Side-chain recognition between a minibinder and a LuxR-family regulator

The target was a two-component transcriptional regulator of the LuxR family from Sphingobacteriaceae, possibly just one domain of it. Its site was a largely helical surface of nonpolar side chains interspersed with polar and charged ones. All structures and binding effects here were computed rather than measured, and may be mistaken.

Target sequence: MIKIILAEDHNIVRNGIKSILDNEADMEVVFEAKNGNEVLSWLAEGNSATLILTDMNMPGLNGLGLIKEMKANMPTVILSMLDHENYVIEAITAGAHGYLLKSINKDELLFGLRHVADGGKYICMELTFKLLDKLSGYSPINEPHKTIIAIELSEREKEVLDLISEGYTNNEIADKLFTSRRTVEGHRQNLIEKTGVKNTPSLIRFALQNGLIK

Starting binder sequence: RRRRLLKRLRRYLRRLEKALRRFERLPRRGNPGDDPEEVEKFRRIFDFIADNAAFVRSYLARLENQ

Here is the predicted structure of the unmutated complex.
């Protein structure tokens, strides 16, 4: 019997996943959690399970935080809508034993969970080849992938970033966006702060490396 | 349904093993100037995928011997 802790904050999504898992003769959802803190509290009460199936994004302790807390104590598998390879890299380096997309079919979901429960590690087929393509193309470049996971750019910041990459000055960007030079400088500083880079050339390199610009 | 999954897994394994052989021929240390921490991240990803491939190979072999 594969005993599963299911961590997902959206009730309808969690109930749907639970229904799929509980319909299998070899699987049982033994605890439902809305965040990673509830998982840790349940385990601290002396409870046990085979693996944790967790969303990446949850209030409080999120999926990455939960992975880091669990380490080798219990296999943790991400089930997420996030399909960019940098999210997968962050989860694996944090210690995840699997990464599955919510969009995969039921048969692959169940295979992946059985595989991990049997001592294996599994990334869904689509994401595996995205990772291999990235590895086969280049040596790693020095930008931390966790920054990408945390970065949310406003529409205005995206526009400013595009124009910076084309070589326009703050004055030229201000003219093109019908705003002030001071406002453009503010957006430029926000981009530097959000990405953690040191200067504009590093910002452009970071953006190219992470698919924020062409 | 099981037959379709097995067919996908066999294709997956063939593609995966082909890709992993390409990595065996590449330097594992990274290039001068590369961030050592990022090089280690990619080594961990490679090892994760290689372990997965070995496990899938063993799984398929067990089913084919039944």
């Amino acid at each position: 019997m594969i005993k599963i802790i299911l961590a997902e904050d959206h009730n309808i999504v969690r109930n749907g996943i639970k229904s799929i898992l509980d319909n299998e003769a070899d699987m049982e959802v033994v605890f439902e959690a809305k965040n990673g803190n509830e998982v840790l509290s349940w385990l601290a009460e002396g409870n046990s399970a085979t693996l944790i199936l967790t969303d990446m994004n949850m209030p409080g302790l999120n999926g990455l935080g939960l992975i880091k807390e669990m380490k080798a104590n219990m296999p943790t598998v991400i089930l997420s809508m996030l399909d960019h390879e940098n999210y997968v890299i962050e989860a694996i380096t944090a210690g995840a034993h699997g990464y599955l997309l919510k969009s995969i079919n039921k048969d692959e979901l169940l295979f992946g969970l059985r595989h991990v429960a049997d001592g294996g590690k599994y990334i869904c087929m689509e994401l595996t080849f995205k990772l291999l393509d990235k590895l086969s193309g280049y040596s790693p470049i020095n930008e931390p992938h966790k920054t990408i996971i945390a970065i949310e750019l406003s529409e205005r910041e995206k526009e400013v970033l595009d124009l910076i990459s084309e070589g326009y000055t703050n004055n030229e960007i201000a003219d093109k966006l019908f705003t002030s030079r001071r406002t453009v400088e503010g957006h430029r500083q926000n981009l530097i702060e959000k990405t953690g880079v040191k200067n504009t050339p590093s910002l452009i390199r970071f953006a190219l490396q992470n698919g924020l610009i062409k | 349904r099981r037959r379709r999954l097995l067919k996908r897994l066999r294709r997956y394994l063939r593609r995966l093993e082909k890709a992993l052989r390409r990595f065996e021929r590449l330097p594992r240390r990274g290039n001068p100037g590369d961030d050592p921490e990022e090089v280690e991240k990619f080594r961990r990803i490679f090892d994760f995928i290689a372990d997965n491939a070995a496990f899938v190979r063993s799984y398929l072999a067990r089913l084919e011997n039944q």

Below, residues numbered up to 66 belong to the binder and all higher numbers to the target. The binder's first helix lay along Phe111, Met125, Phe129 and Leu132, while its second covered Ile89, Ile92, Leu131 and the stretch from Lys121 to Ile123. Each mutant was made from and compared with the best design so far, called the reference, which was initially the starting binder.

R2S left predicted binding unchanged. Arg2, early in the first helix, had no consistent partner, whereas serine hydrogen-bonded to Asp107. This peripheral bond apparently added little, and the replacement was not kept.

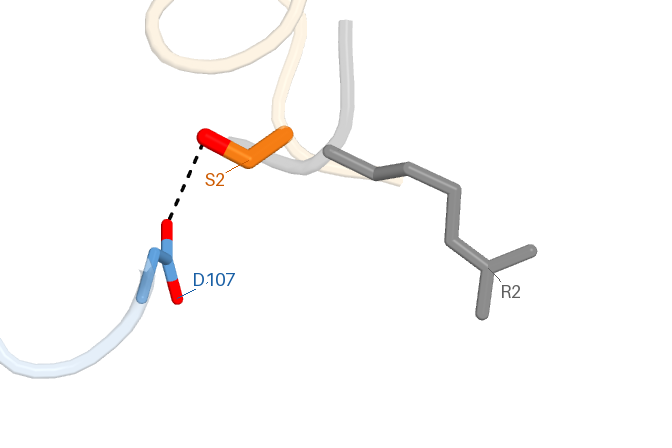
R2S beside Asp107, with the old side chain gray, the new one orange and target residues blue. Only one of the repeated predictions is pictured each time, with dashes for its possible hydrogen bonds; the description keeps to bonds found in a majority of the models.

R8L+Y12I was predicted to diminish binding, and the mutant could not be placed reliably. In the first helix, Arg8 had formed a salt bridge with Glu108, while Tyr12 had lain against Met125, Thr128 and Phe129 and hydrogen-bonded to Thr128. Leucine cannot pair with a charge and isoleucine lacks a flat ring, so either loss could have mattered.

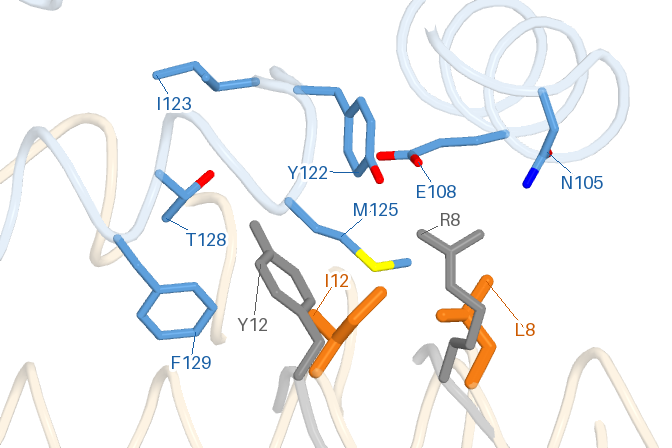
R8L+Y12I, overlaid on the reference pose, near Glu108, Met125, Thr128 and Phe129.

With R15F+F23L+D35Y+F42S, predicted binding was unchanged, although the binder adopted a different pose. Phe15 added Met125 and Thr128 to arginine's contact with Phe129, but Leu23 kept only Leu132, giving up Leu135 and Ser136. Ser42 exchanged Leu135 for a hydrogen bond to the backbone of Tyr138, a residue that Tyr35 in the loop also reached. Gains and losses may have cancelled, and the reference stood.

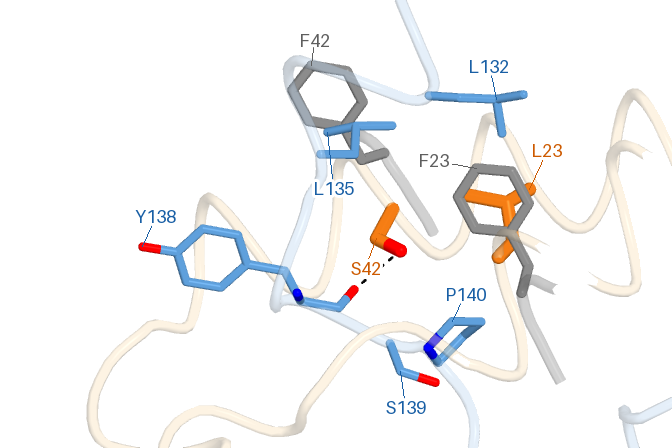
F23L and F42S near Leu132, Leu135 and Tyr138, with the old binder overlaid on the new pose.

F48K was predicted to destabilize the complex, and no dependable pose emerged. Phe48, in the second helix, had nestled among Ile92, His97, Lys121, Tyr122 and Ile123. A flexible, positive side chain was probably a poor substitute for a ring in this partly nonpolar niche, especially beside Lys121.

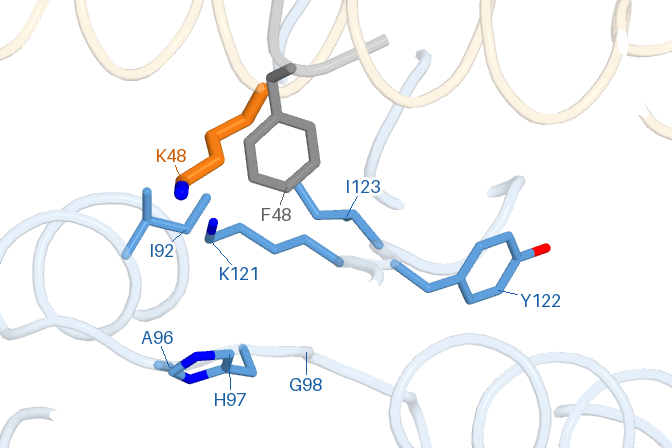
F48K among Ile92, His97, Lys121, Tyr122 and Ile123.

N31G+V39I+R44N+Y59F made no appreciable difference to predicted binding and was set aside. The pose shifted, position 31 stayed out of contact, and Ile39 only grazed Tyr138. Asn44 lost arginine's hydrogen bond to the Thr93 backbone, while Phe59 met Phe111 as tyrosine had. Neither that bond nor the tyrosine hydroxyl appeared essential.

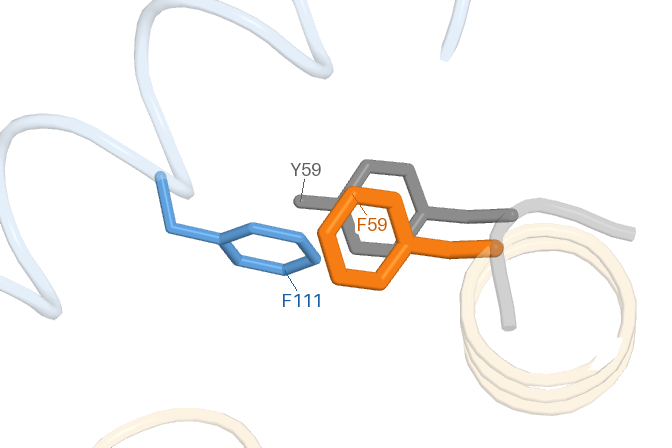
Y59F beside Phe111.

L5F was predicted to boost binding. Leu5, in the first helix, had touched only Phe111, but phenylalanine also reached Asp107, Glu108 and Met125, and Leu16 gained contact with Thr128. The broader ring probably covered this end of the site more completely. This mutant became the reference.

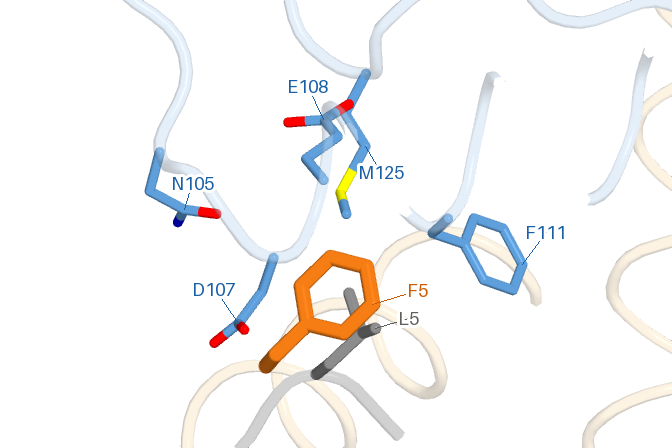
L5F among Asp107, Glu108, Phe111 and Met125.

Predicted binding was sharply reduced by R1Y+L9D+R15F+F48L, which yielded no trustworthy pose. Arg1 had merely brushed Asp107, and R15F had appeared earlier in a tolerated combination. Suspicion therefore fell on L9D, which put a charge where leucine had met Phe111 and Met125, and on F48L, which removed the ring beside Ile92 and Tyr122. Their effects could not be separated.

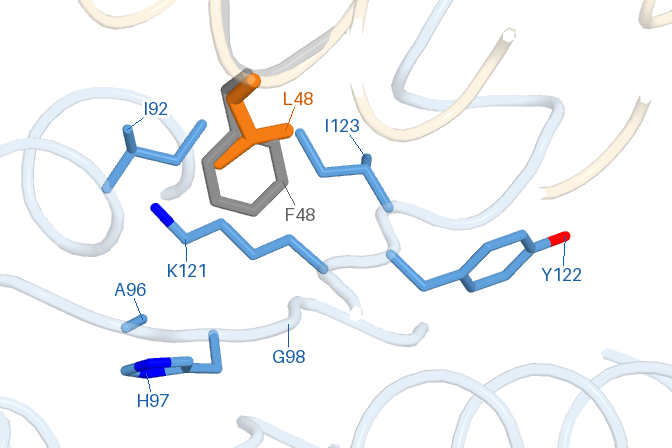
F48L, overlaid on the reference pose, among Ile92, His97, Lys121, Tyr122 and Ile123.

The modelled interface deteriorated with N52Y+F55Y, both in the second helix. Tyr52 kept asparagine's contact with Tyr122 and added hydrogen bonds to Thr128 and the Ile123 backbone, while Tyr55 met His115 as phenylalanine had. Leu16 lost Thr128 and Phe42 gained Tyr138. These contacts did not explain the decline, and the reference was retained.

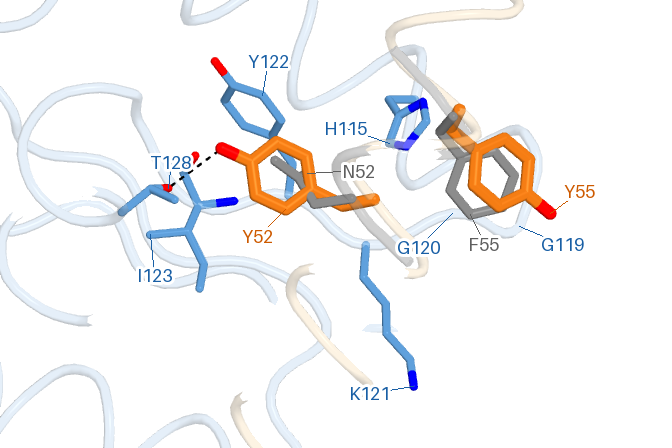
N52Y+F55Y near His115, Tyr122, Ile123 and Thr128.

After I45V, predicted binding was unchanged. Valine preserved the second helix's contacts with Ile89, Ile92 and Leu131 and also touched Leu135, while Arg8 and Arg11 picked up Phe178. This nonpolar patch seemed to accept either branched side chain, and isoleucine stayed.

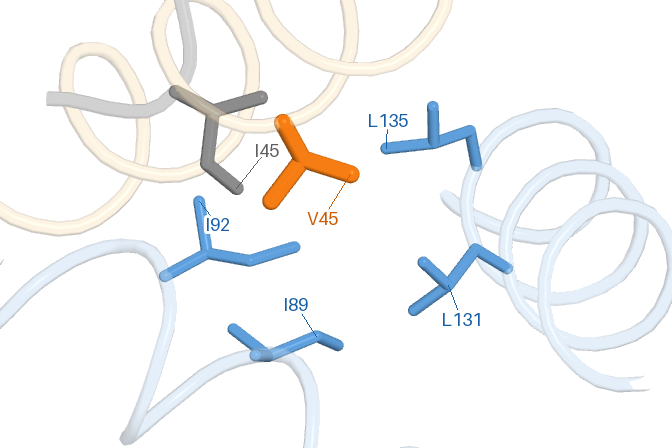
I45V among Ile89, Ile92, Leu131 and Leu135.

F5T+R8D+R15F+Y59V was predicted to destabilize the complex severely. Thr5 held none of phenylalanine's contacts, Asp8 traded Met125 for Phe111, and Val59 left Phe111 and just brushed Asp118. In the shifted pose, Phe15 spread over Met125, Thr128 and Phe129, while Tyr12 moved from Thr128 and Phe129 toward Phe111, His115 and Tyr122. Removing the rings around Phe111 and adding an acid near Glu108 may both have contributed.

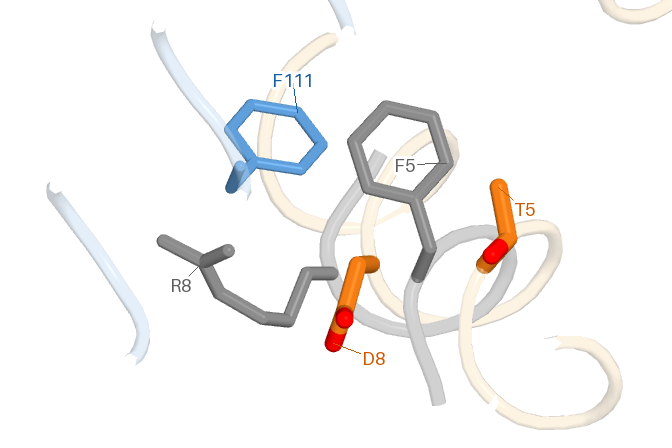
F5T and R8D near Phe111, with the old binder overlaid on the new pose.

L9Y alone greatly reduced predicted binding. Tyrosine kept Met125 and hydrogen-bonded to Glu108, but lost leucine's contact with Phe111. The pose shifted, and Phe5 separated from Glu108 and Met125. Taken with the earlier mutant containing aspartate, this suggested that position 9 needed a nonpolar side chain of moderate size.

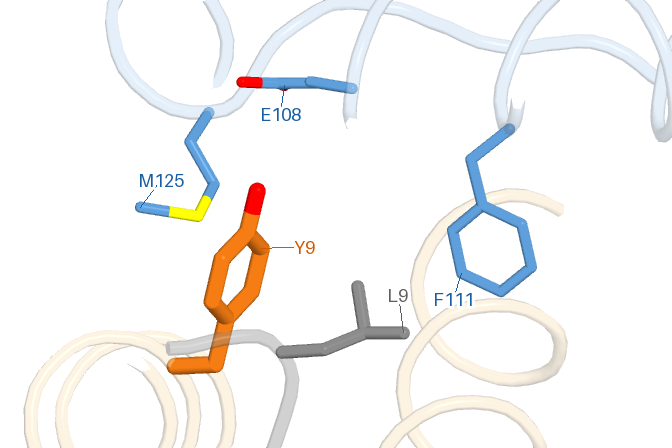
L9Y near Glu108, Phe111 and Met125.

F42R had no clear effect on predicted binding and was not adopted. Arginine maintained contact with Leu135, presumably through its hydrocarbon stem, but lost Ile141. This position early in the second helix did not seem to require a ring.

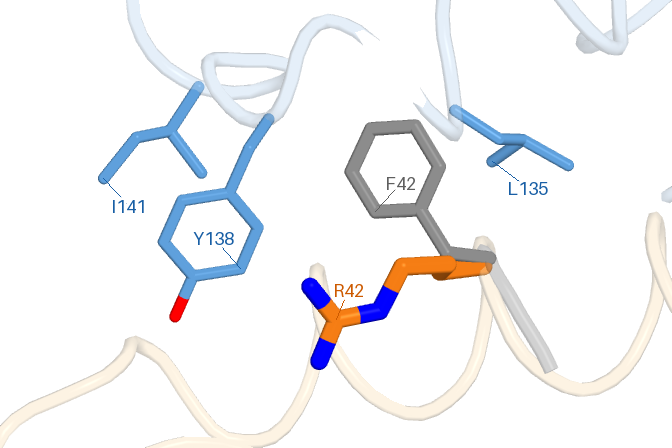
F42R near Leu135, Tyr138 and Ile141.

R44I likewise left predicted binding unchanged. Arginine had only skimmed Thr93 in this reference, and isoleucine, in a shifted pose, only skimmed Ile92. As with asparagine earlier, position 44 appeared to contribute little, and arginine remained.

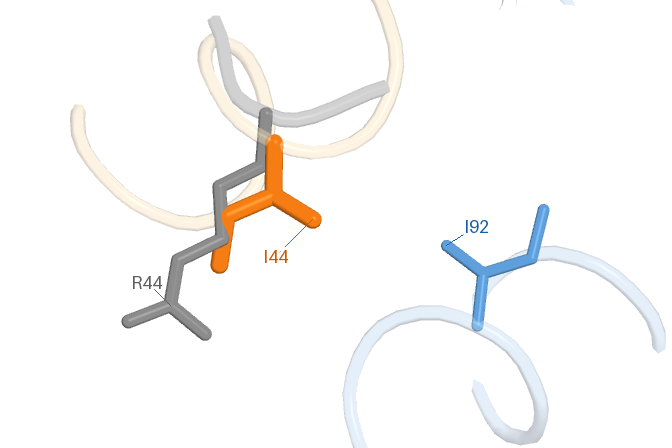
R44I beside Ile92, with the old binder overlaid on the new pose.

N52M+V56I was predicted to stabilize the complex and became the reference. Met52 extended asparagine's contact with Tyr122 to Lys121 and Ile123, while position 56 switched from Phe111 to Tyr122. As the pose shifted, Tyr12 hydrogen-bonded to the Ile123 backbone and Asp51 formed a salt bridge with Lys121, although Leu16 lost Thr128 and Phe23 lost Leu132. Flexible methionine may have fitted where rigid tyrosine had not, but neither replacement was tested alone.

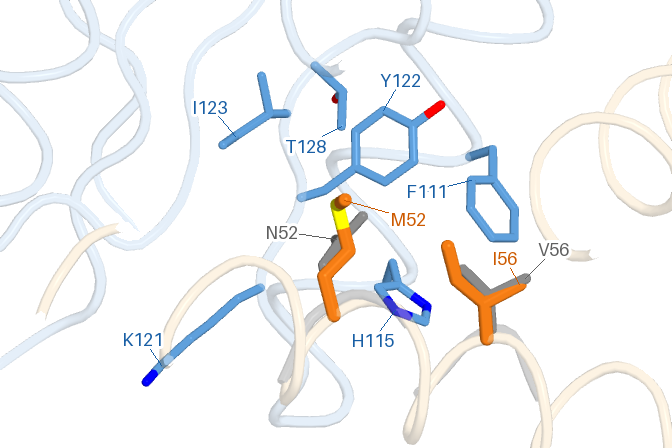
N52M+V56I near Phe111, Lys121, Tyr122 and Ile123, with the old binder overlaid on the new pose.

R15Q+L16S, in the first helix, was predicted to diminish binding and was dropped. Gln15 still touched Phe129 but lost arginine's salt bridge to Glu159, along with its close approach to the like-charged Arg156. Ser16, like leucine, lay at the fringe of Thr128, Phe129 and Leu132, and the pose shifted. The lost charge pair or serine's weaker preference for helices could have been responsible.

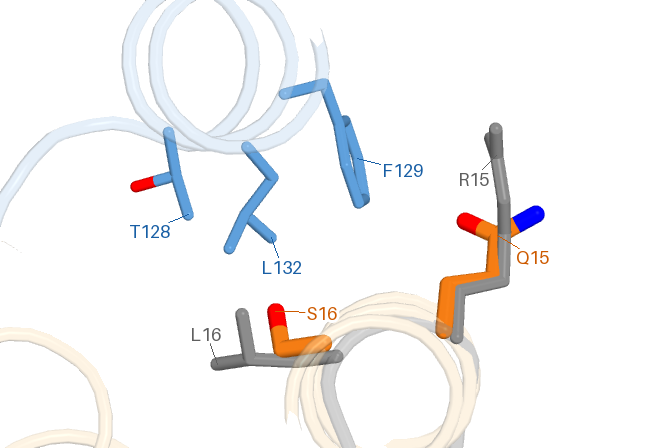
R15Q+L16S near Thr128, Phe129 and Leu132, with the old binder overlaid on the new pose.

The modelled interface improved with Y12F+F23V+L26F+F55R, and all four replacements were kept. Phe12 gave up tyrosine's hydrogen bonds yet stayed against Met125, Thr128 and Phe129, suggesting that the ring mattered more than the hydroxyl. Val23 retained Leu135 and Ser136, while loop position 26 left Pro140 and lightly touched Gly137. Arg55 relinquished His115 and Asp118 but remained beside Gly120 and hydrogen-bonded to the Gly119 backbone. Elsewhere, Arg8 regained its salt bridge with Glu108 and Phe46 replaced Ile45 against Leu135, while the Asp51 salt bridge disappeared. No single replacement could be credited.

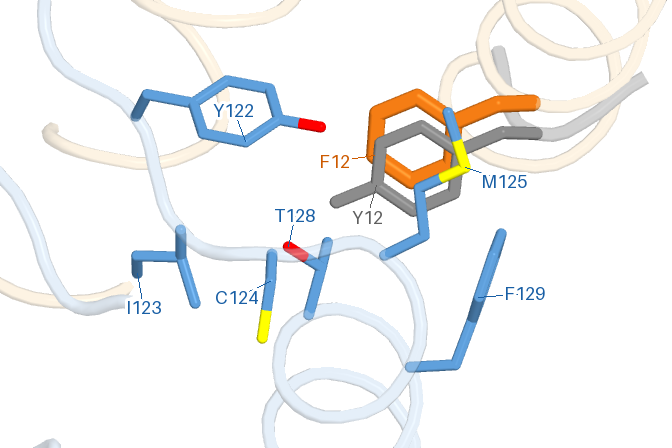
Y12F near Ile123, Met125, Thr128 and Phe129.

This last mutant was the best overall, carrying L5F+Y12F+F23V+L26F+N52M+F55R+V56I. Its interface was modelled with confidence, and its predicted binding was greatly improved over the start.

Final binder sequence: RRRRFLKRLRRFLRRLEKALRRVERFPRRGNPGDDPEEVEKFRRIFDFIADMAARIRSYLARLENQ

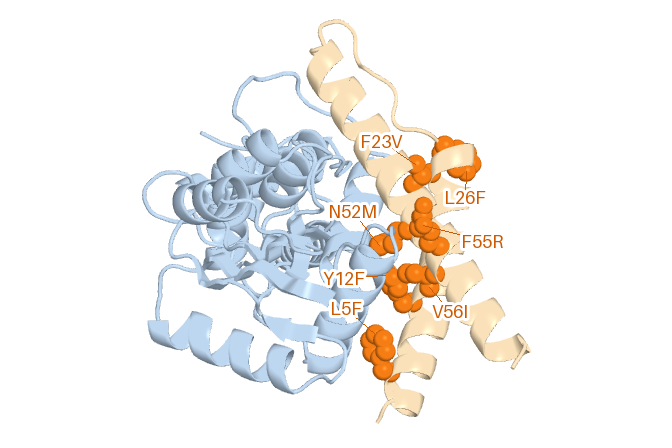
The final complex, with the target pale blue, the binder pale orange and side chains that differ from the start as orange spheres.

The predictions favored broad nonpolar coverage from both helices. In the first, this meant phenylalanine at 5 and leucine at 9 against Phe111, with an aromatic ring at 12 over Met125, Thr128 and Phe129. In the second, it meant isoleucine or valine at 45 against Ile89, Ile92 and Leu131, and phenylalanine at 48 between Ile92 and Tyr122. Methionine at 52 and isoleucine at 56 were favored as a pair around Tyr122. Arginine at 8 and 55 and a ring at 59 were also present in the best design, though their individual worth was uncertain, while positions 2, 42 and 44 tolerated change. The predictions argued against tyrosine at 9, lysine at 48 and, less directly, acids at 8 or 9. Added hydrogen bonds were no reliable guide to predicted binding, and giving up nonpolar contact to gain one was best avoided at the core of the site.